Shaping a nanobody against ferrous iron transport protein A

A loop proline, flanked by a leucine and a glycine, marks the site considered here on ferrous iron transport protein A from a Flavobacteriaceae bacterium. The binder is a nanobody. Every structure described is a computer model, and every effect on binding is predicted from such models rather than measured.

Target sequence: MKKLSQLKVGERATIASFEEDAVPVKLLELGCLPGNQIVLHSIAPLKDPICVELEGSQIAIRRETAVRIFVETV

Starting nanobody: QVQLQESGGGLVQPGGSLRLSCAASGSFFRIFYMGWYRQDPGKGRELVALILGDGMRVYAGSVKGRFTISRDNAKNTVYLEMSSLKPEDTAVYYCNAKVRLLSGRPEKFWGQGTQVTVSS

Structure prediction before any mutation:
Amino acid sequence: MKKLSQLKVGERATIASFEEDAVPVKLLELGCLPGNQIVLHSIAPLKDPICVELEGSQIAIRRETAVRIFVETV
Amino acid sequence: QVQLQESGGGLVQPGGSLRLSCAASGSFFRIFYMGWYRQDPGKGRELVALILGDGMRVYAGSVKGRFTISRDNAKNTVYLEMSSLKPEDTAVYYCNAKVRLLSGRPEKFWGQGTQVTVSS
């Protein structure tokens, strides 16, 4: 199990868990929840934010959030 | 297959209370999260409250402090205790769960919805 911030571009993973209060409600509503698949789409030049695909949408996630989200890769 | 059975909706006065229940039945291996979304006519569903597999509880800002989600693991049932209800809480409330069956990918399931109406 690794952090979301450790994915490489194009890598697919399933969200496993996250730290309490790590994920804003807006991201939860967009599908940033355990059991959902997440794909790293791109990384901004300073490694913040990252752009991921969740539930068919591309979403920017701040690095401070991404380090607190844990994923399982295949 | 998994089925979600909701109950507890109804008509209530502002400031009143209701308790919603949602029981999950069927063959499943793991529940990733269970809880409630609500929907106004013509709008998308919005998060109300979820309880995650590790027991973490999540609430929308508009209901935090007024709604409490809980789970009975022996019955695979979640409850939503709604208090201090406001007219803006009027909506159809849908039970939602993310579940892995015996094998395969996690799947999302929805209940049929239960109407909650808060009016004078």

Residues are numbered sequentially along each chain, not by an antibody scheme. The target's Leu33, Pro34 and Gly35 meet Phe32 and Tyr33 of the binder's CDR1. From CDR2, Leu50 touches target Leu33, Leu52 lies against Phe18 and Pro34, Met56 against Phe18 and Glu20, and Val58 against Leu28. Framework Leu47 rests on the target's helical Leu28 and Glu29. In CDR3, Lys98 hydrogen bonds to target Asn36, and Lys108 forms a salt bridge with Glu55. Each candidate is compared with the parent, the best design so far.

Candidate 1 carries F29S and P106R, and it ranks higher than the start. Binder position 29 has no stable target contact with either side chain. In CDR3, Pro106 only grazes target Gly35, whereas arginine lies against it and hydrogen bonds to its backbone, although binder Lys98 loses some packing. The new bond plausibly helps, but the two substitutions are not tested apart. Both are carried forward.

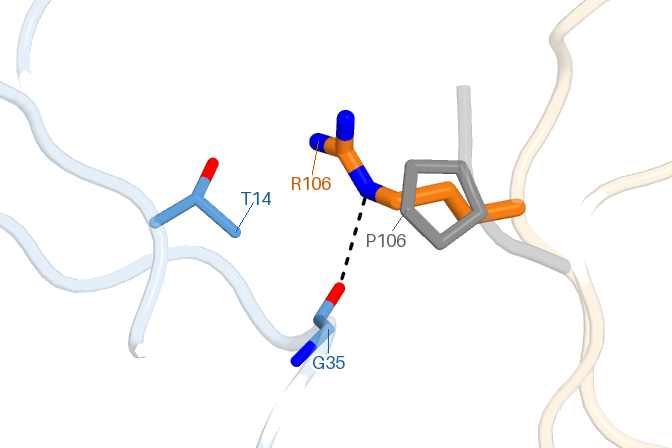
P106R near target Thr14 and Gly35, with the old side chain gray, the new one orange and target residues blue. Dashes in these pictures mark polar contacts in a single prediction; the text counts only contacts that most of the models share.

With M34T and L50V, candidate 2 is expected to be a stronger binder. Binder residue 34 makes no lasting contact before or after, and the shorter Val50 still reaches target Leu33. Binder Leu47 gains contact with target Val25, and a close approach between two negative charges, binder Glu46 and target Glu29, disappears. The surfaces may be settling together more comfortably. This becomes the parent.

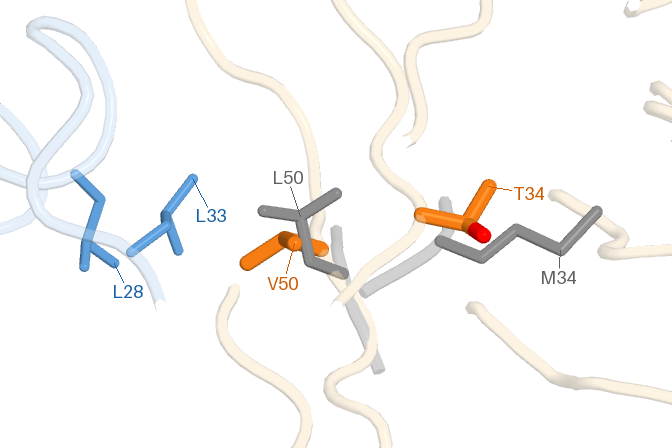
L50V and M34T, with target Leu28 and Leu33.

Candidate 3 introduces R30S and R105S, and computed binding goes up. Neither position contacts the target steadily, as arginine or as serine, so the contacts do not explain the gain. Both serines are kept. In the model of this new parent, binder Arg106 hydrogen bonds to target Thr14, and binder Tyr33 to target Asn36.

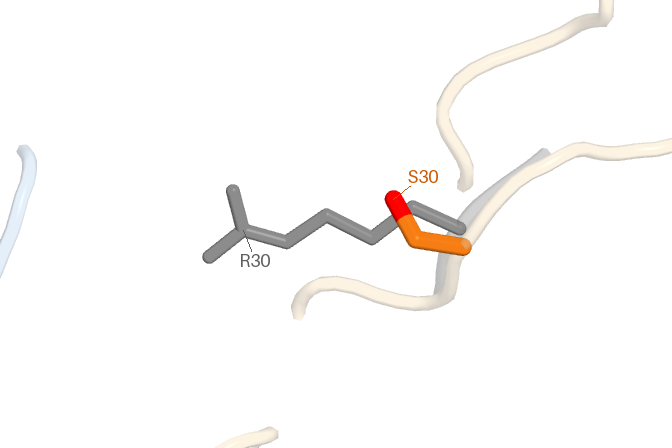
R30S, with no target residue near enough to draw.

Candidate 4, R106T with K108E, ranks far lower. Threonine loses the arginine's bond to target Thr14 and hardly reaches Gly35. Glutamate replaces the salt bridge to target Glu55 with a pair of like charges, and binder Tyr33 loses its hydrogen bond. Lost reach and charge repulsion probably both contribute, and the parent stays.

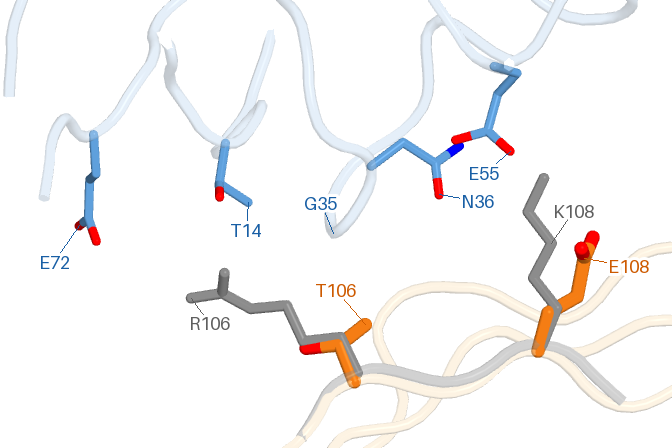
R106T and K108E among target Thr14, Gly35, Asn36, Glu55 and Glu72.

Y33L and M56K make candidate 5 much less likely to bind, by the model. No reliable bound arrangement emerges, so only the old contacts can guide us. Leucine lacks the ring that binder Tyr33 lays on target Leu33 and Pro34, and has no hydroxyl to offer Asn36. Lys56 would bring a charge near target Glu20, but also near the nonpolar Phe18. Neither is kept.

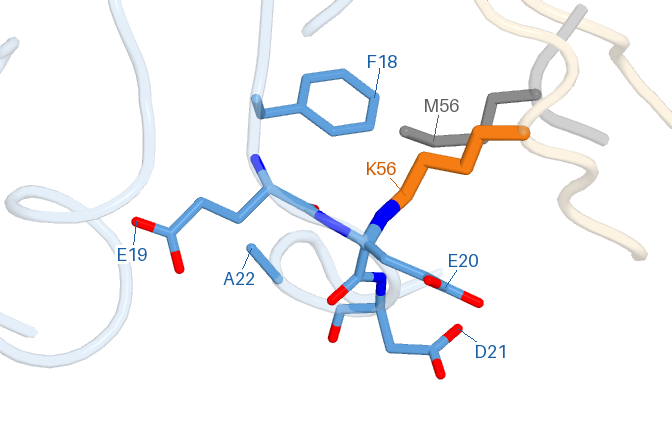
M56K beside target Phe18, Glu19 and Glu20.

Candidate 6 combines V50L and V58L and is expected to be a weaker binder. Leu50 still touches target Leu33, and Leu58 reaches target Phe18 as well as Leu28, but binder Tyr33 loses its bond to Asn36. The added bulk may shift the binder enough to outweigh the added contact. The valines remain.

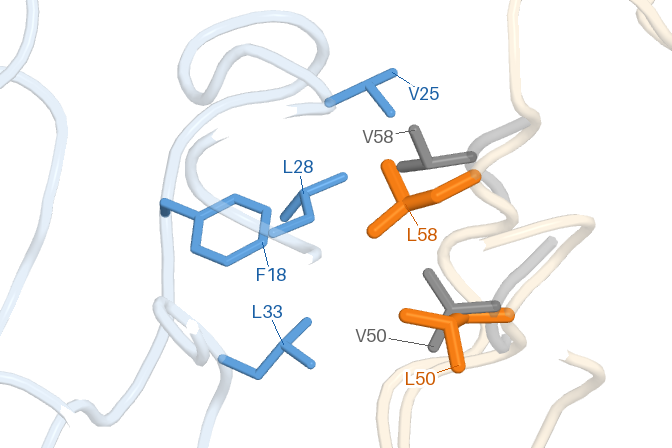
V58L and V50L, with target Phe18, Val25, Leu28 and Leu33.

In candidate 7, the pair Y33T and L52P is predicted to be strongly deleterious. The model cannot place this binder with confidence. In the parent, both side chains meet target Pro34, and Leu52 also covers Phe18. Threonine is probably too short to stand in for tyrosine, and proline may distort the CDR2 backbone.

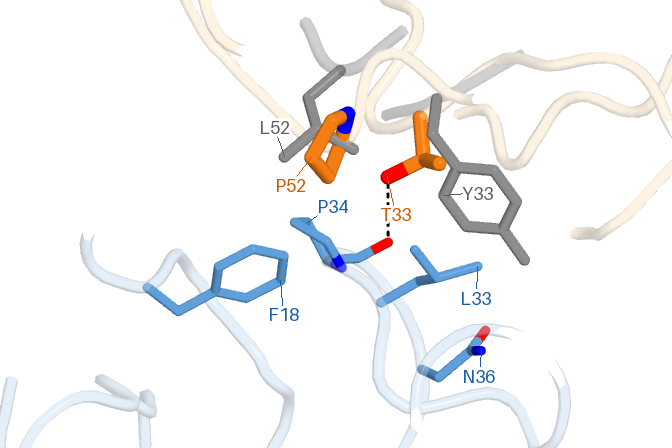
Y33T and L52P, with target Phe18, Leu33, Pro34 and Asn36.

Candidate 8 has Y33V and V58F, and computed binding drops sharply. Its position on the target is uncertain. Valine offers neither the tyrosine's broad ring nor its hydrogen bond, while phenylalanine may be too large for the spot beside target Leu28.

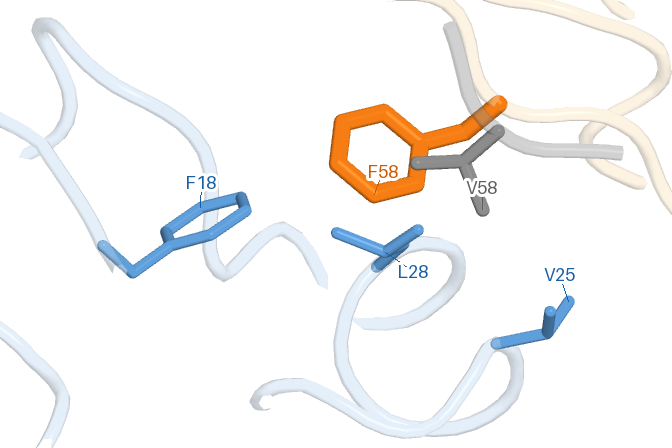
V58F near target Phe18, Val25 and Leu28.

Candidate 9, with F32L and K108Y, is expected to be a much weaker binder. Leu32 only brushes target Pro34 and Gly35, where phenylalanine lies snugly. Tyr108 hydrogen bonds to target Asn36 and Glu55 but gives up the salt bridge, and binder Arg106 loses its packing against Thr14. New hydrogen bonds do not guarantee a better interface.

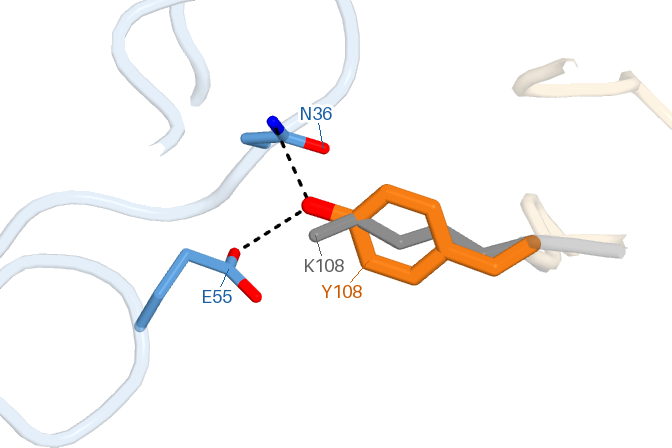
K108Y beside target Asn36 and Glu55.

Y33L and V58Y put candidate 10 far below the parent in rank. No trustworthy complex is predicted. As in candidate 8, a ring is removed beside target Pro34 and another added beside Leu28, and either change could be responsible.

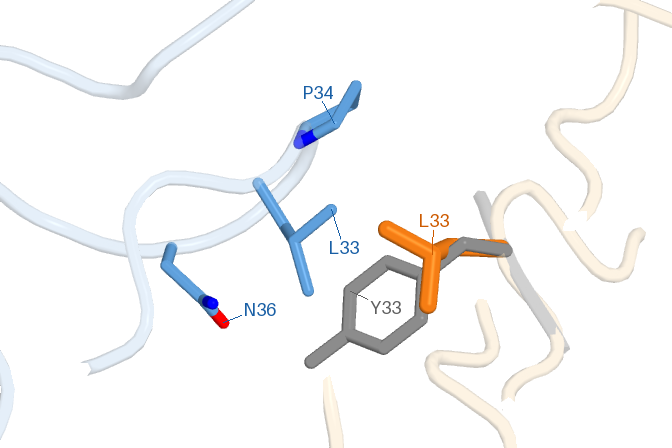
Y33L laid onto the parent's pose, with target Leu33, Pro34 and Asn36.

Candidate 11 pairs F32L with V50F and is far less likely to bind, by the model. Leu32 again makes only glancing contact with target Pro34 and Gly35. Phe50, despite its size, loses the valine's steady contact with target Leu33, which suggests that the ring does not fit there.

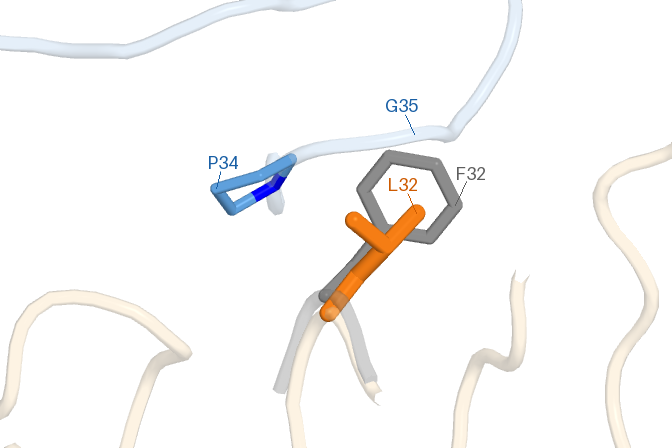
F32L beside target Pro34 and Gly35.

For candidate 12, F32L with Y59W, computed binding goes down steeply. Binder residue 59 scarcely meets target Val25 with either ring. Leu32 loses most of the contact with target Pro34 and Gly35, and binder Arg106 loses its bond to Thr14. Three large predicted losses now share F32L, suggesting that a flat ring suits this loop, where glycine leaves the backbone exposed. None of them tests F32L alone, however.

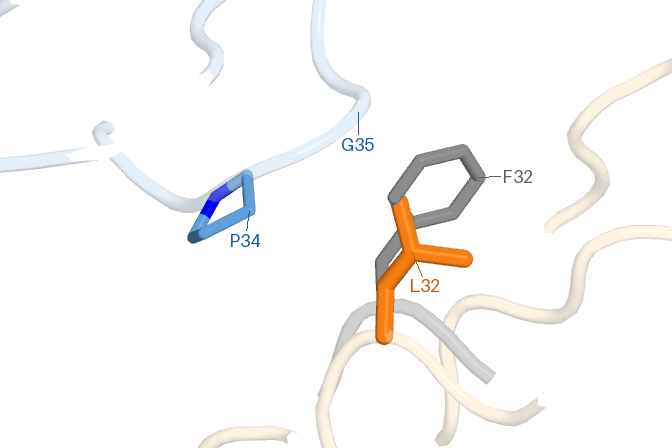
F32L in this candidate, with target Pro34 and Gly35.

Candidate 13 brings L52H and K98H and ranks much lower. His52 still touches target Phe18 and Pro34, and His98 keeps the bond to Asn36. Elsewhere, Asn36 gains a bond from binder Lys108 but loses the one from Tyr33, and binder Val50 parts from target Leu33. A polar ring on a nonpolar patch, or the loss of lysine's flexibility and charge, may be the cause.

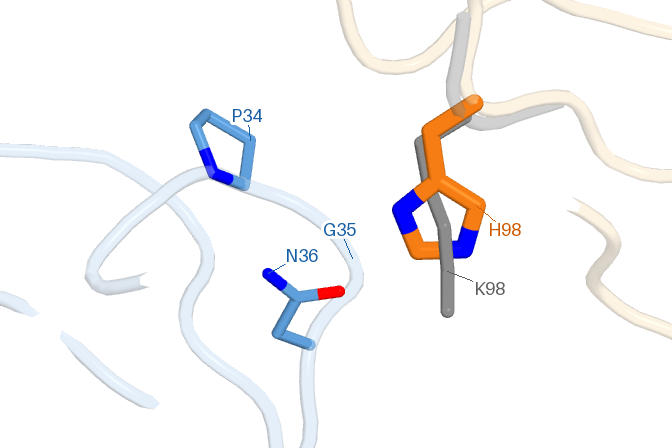
K98H near target Pro34, Gly35 and Asn36.

Together, Y33D and R106K in candidate 14 are predicted to be highly deleterious. The model finds no dependable way to seat the binder. Aspartate would put a charge against the nonpolar target Leu33 and Pro34, and lysine may not reproduce the arginine's contacts with Thr14.

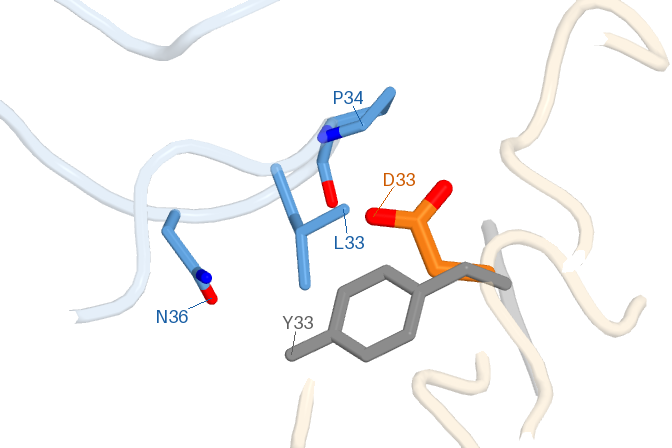
Y33D laid onto the parent's pose, with target Leu33, Pro34 and Asn36.

Candidate 15 carries F32Y and K98Y and is expected to bind far more weakly. Tyr32 preserves the contacts with target Pro34 and Gly35, while Tyr98 bonds to the Gly35 backbone instead of Asn36. Binder Tyr33 loses hold of Pro34 and Asn36, and Val50 of target Leu33. The added bulk may displace these neighbors.

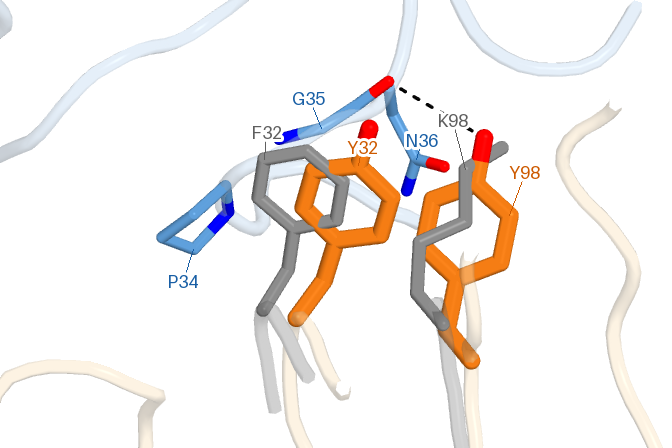
K98Y and F32Y, with target Pro34, Gly35 and Asn36.

With L52F and K98H, candidate 16 ranks far lower. Phe52 adds contact with target Leu33, His98 adds a bond to the Pro34 backbone, and binder Lys108 gains one to Asn36. Yet binder Tyr33 and Arg106 lose their hydrogen bonds, and Val50 its contact. Every candidate with a ring at position 98 disturbs Tyr33 and Val50, hinting that slender lysine fits better, although each has a second substitution.

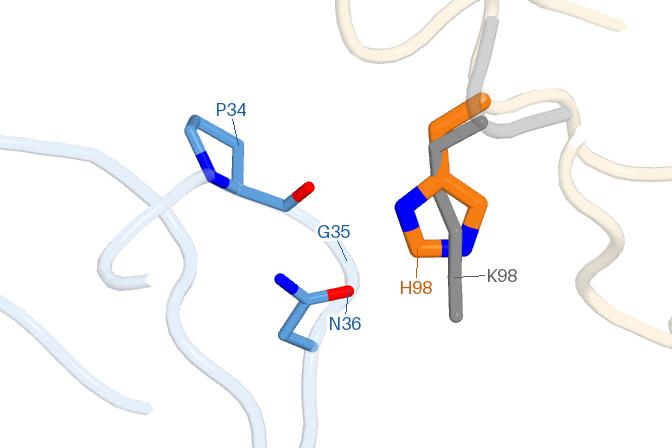
K98H in this candidate, with target Pro34, Gly35 and Asn36.

The best design overall is candidate 3, which carries F29S, R30S, M34T, L50V, R105S and P106R. It ranks far higher than the start, and its interface is predicted with confidence.

Final nanobody: QVQLQESGGGLVQPGGSLRLSCAASGSFSSIFYTGWYRQDPGKGRELVAVILGDGMRVYAGSVKGRFTISRDNAKNTVYLEMSSLKPEDTAVYYCNAKVRLLSGSREKFWGQGTQVTVSS

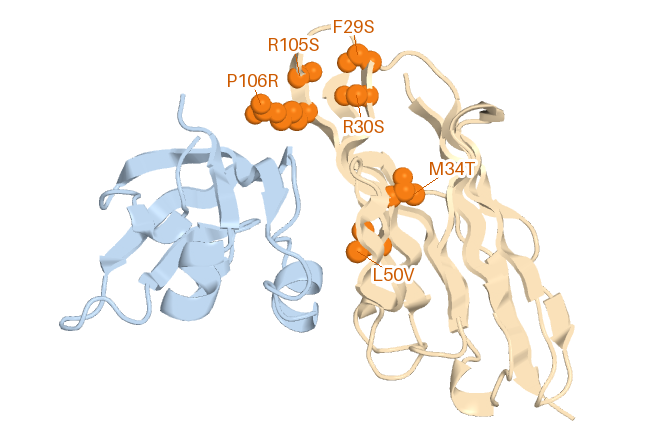
The final complex, with the target pale blue, the binder pale orange and side chains that differ from the start as orange spheres.

What this target wants must be inferred from paired substitutions. The predictions favor aromatic Phe32 and Tyr33 on the binder, lying over the target's Pro34 loop, with the tyrosine also bonding to Asn36. Beside them, they favor nonpolar side chains of modest size, binder Leu47, Val50, Leu52, Met56 and Val58, across target Phe18, Leu28 and Leu33. In CDR3 they favor long, positive side chains: Lys98 for target Asn36, Arg106 for Thr14 and Lys108 for Glu55. They disfavor removing either CDR1 ring, enlarging the valines, placing rings at binder positions 52 or 98, and setting a negative charge opposite Glu55. In these models, a new contact is a poor trade when established ones are lost to make it.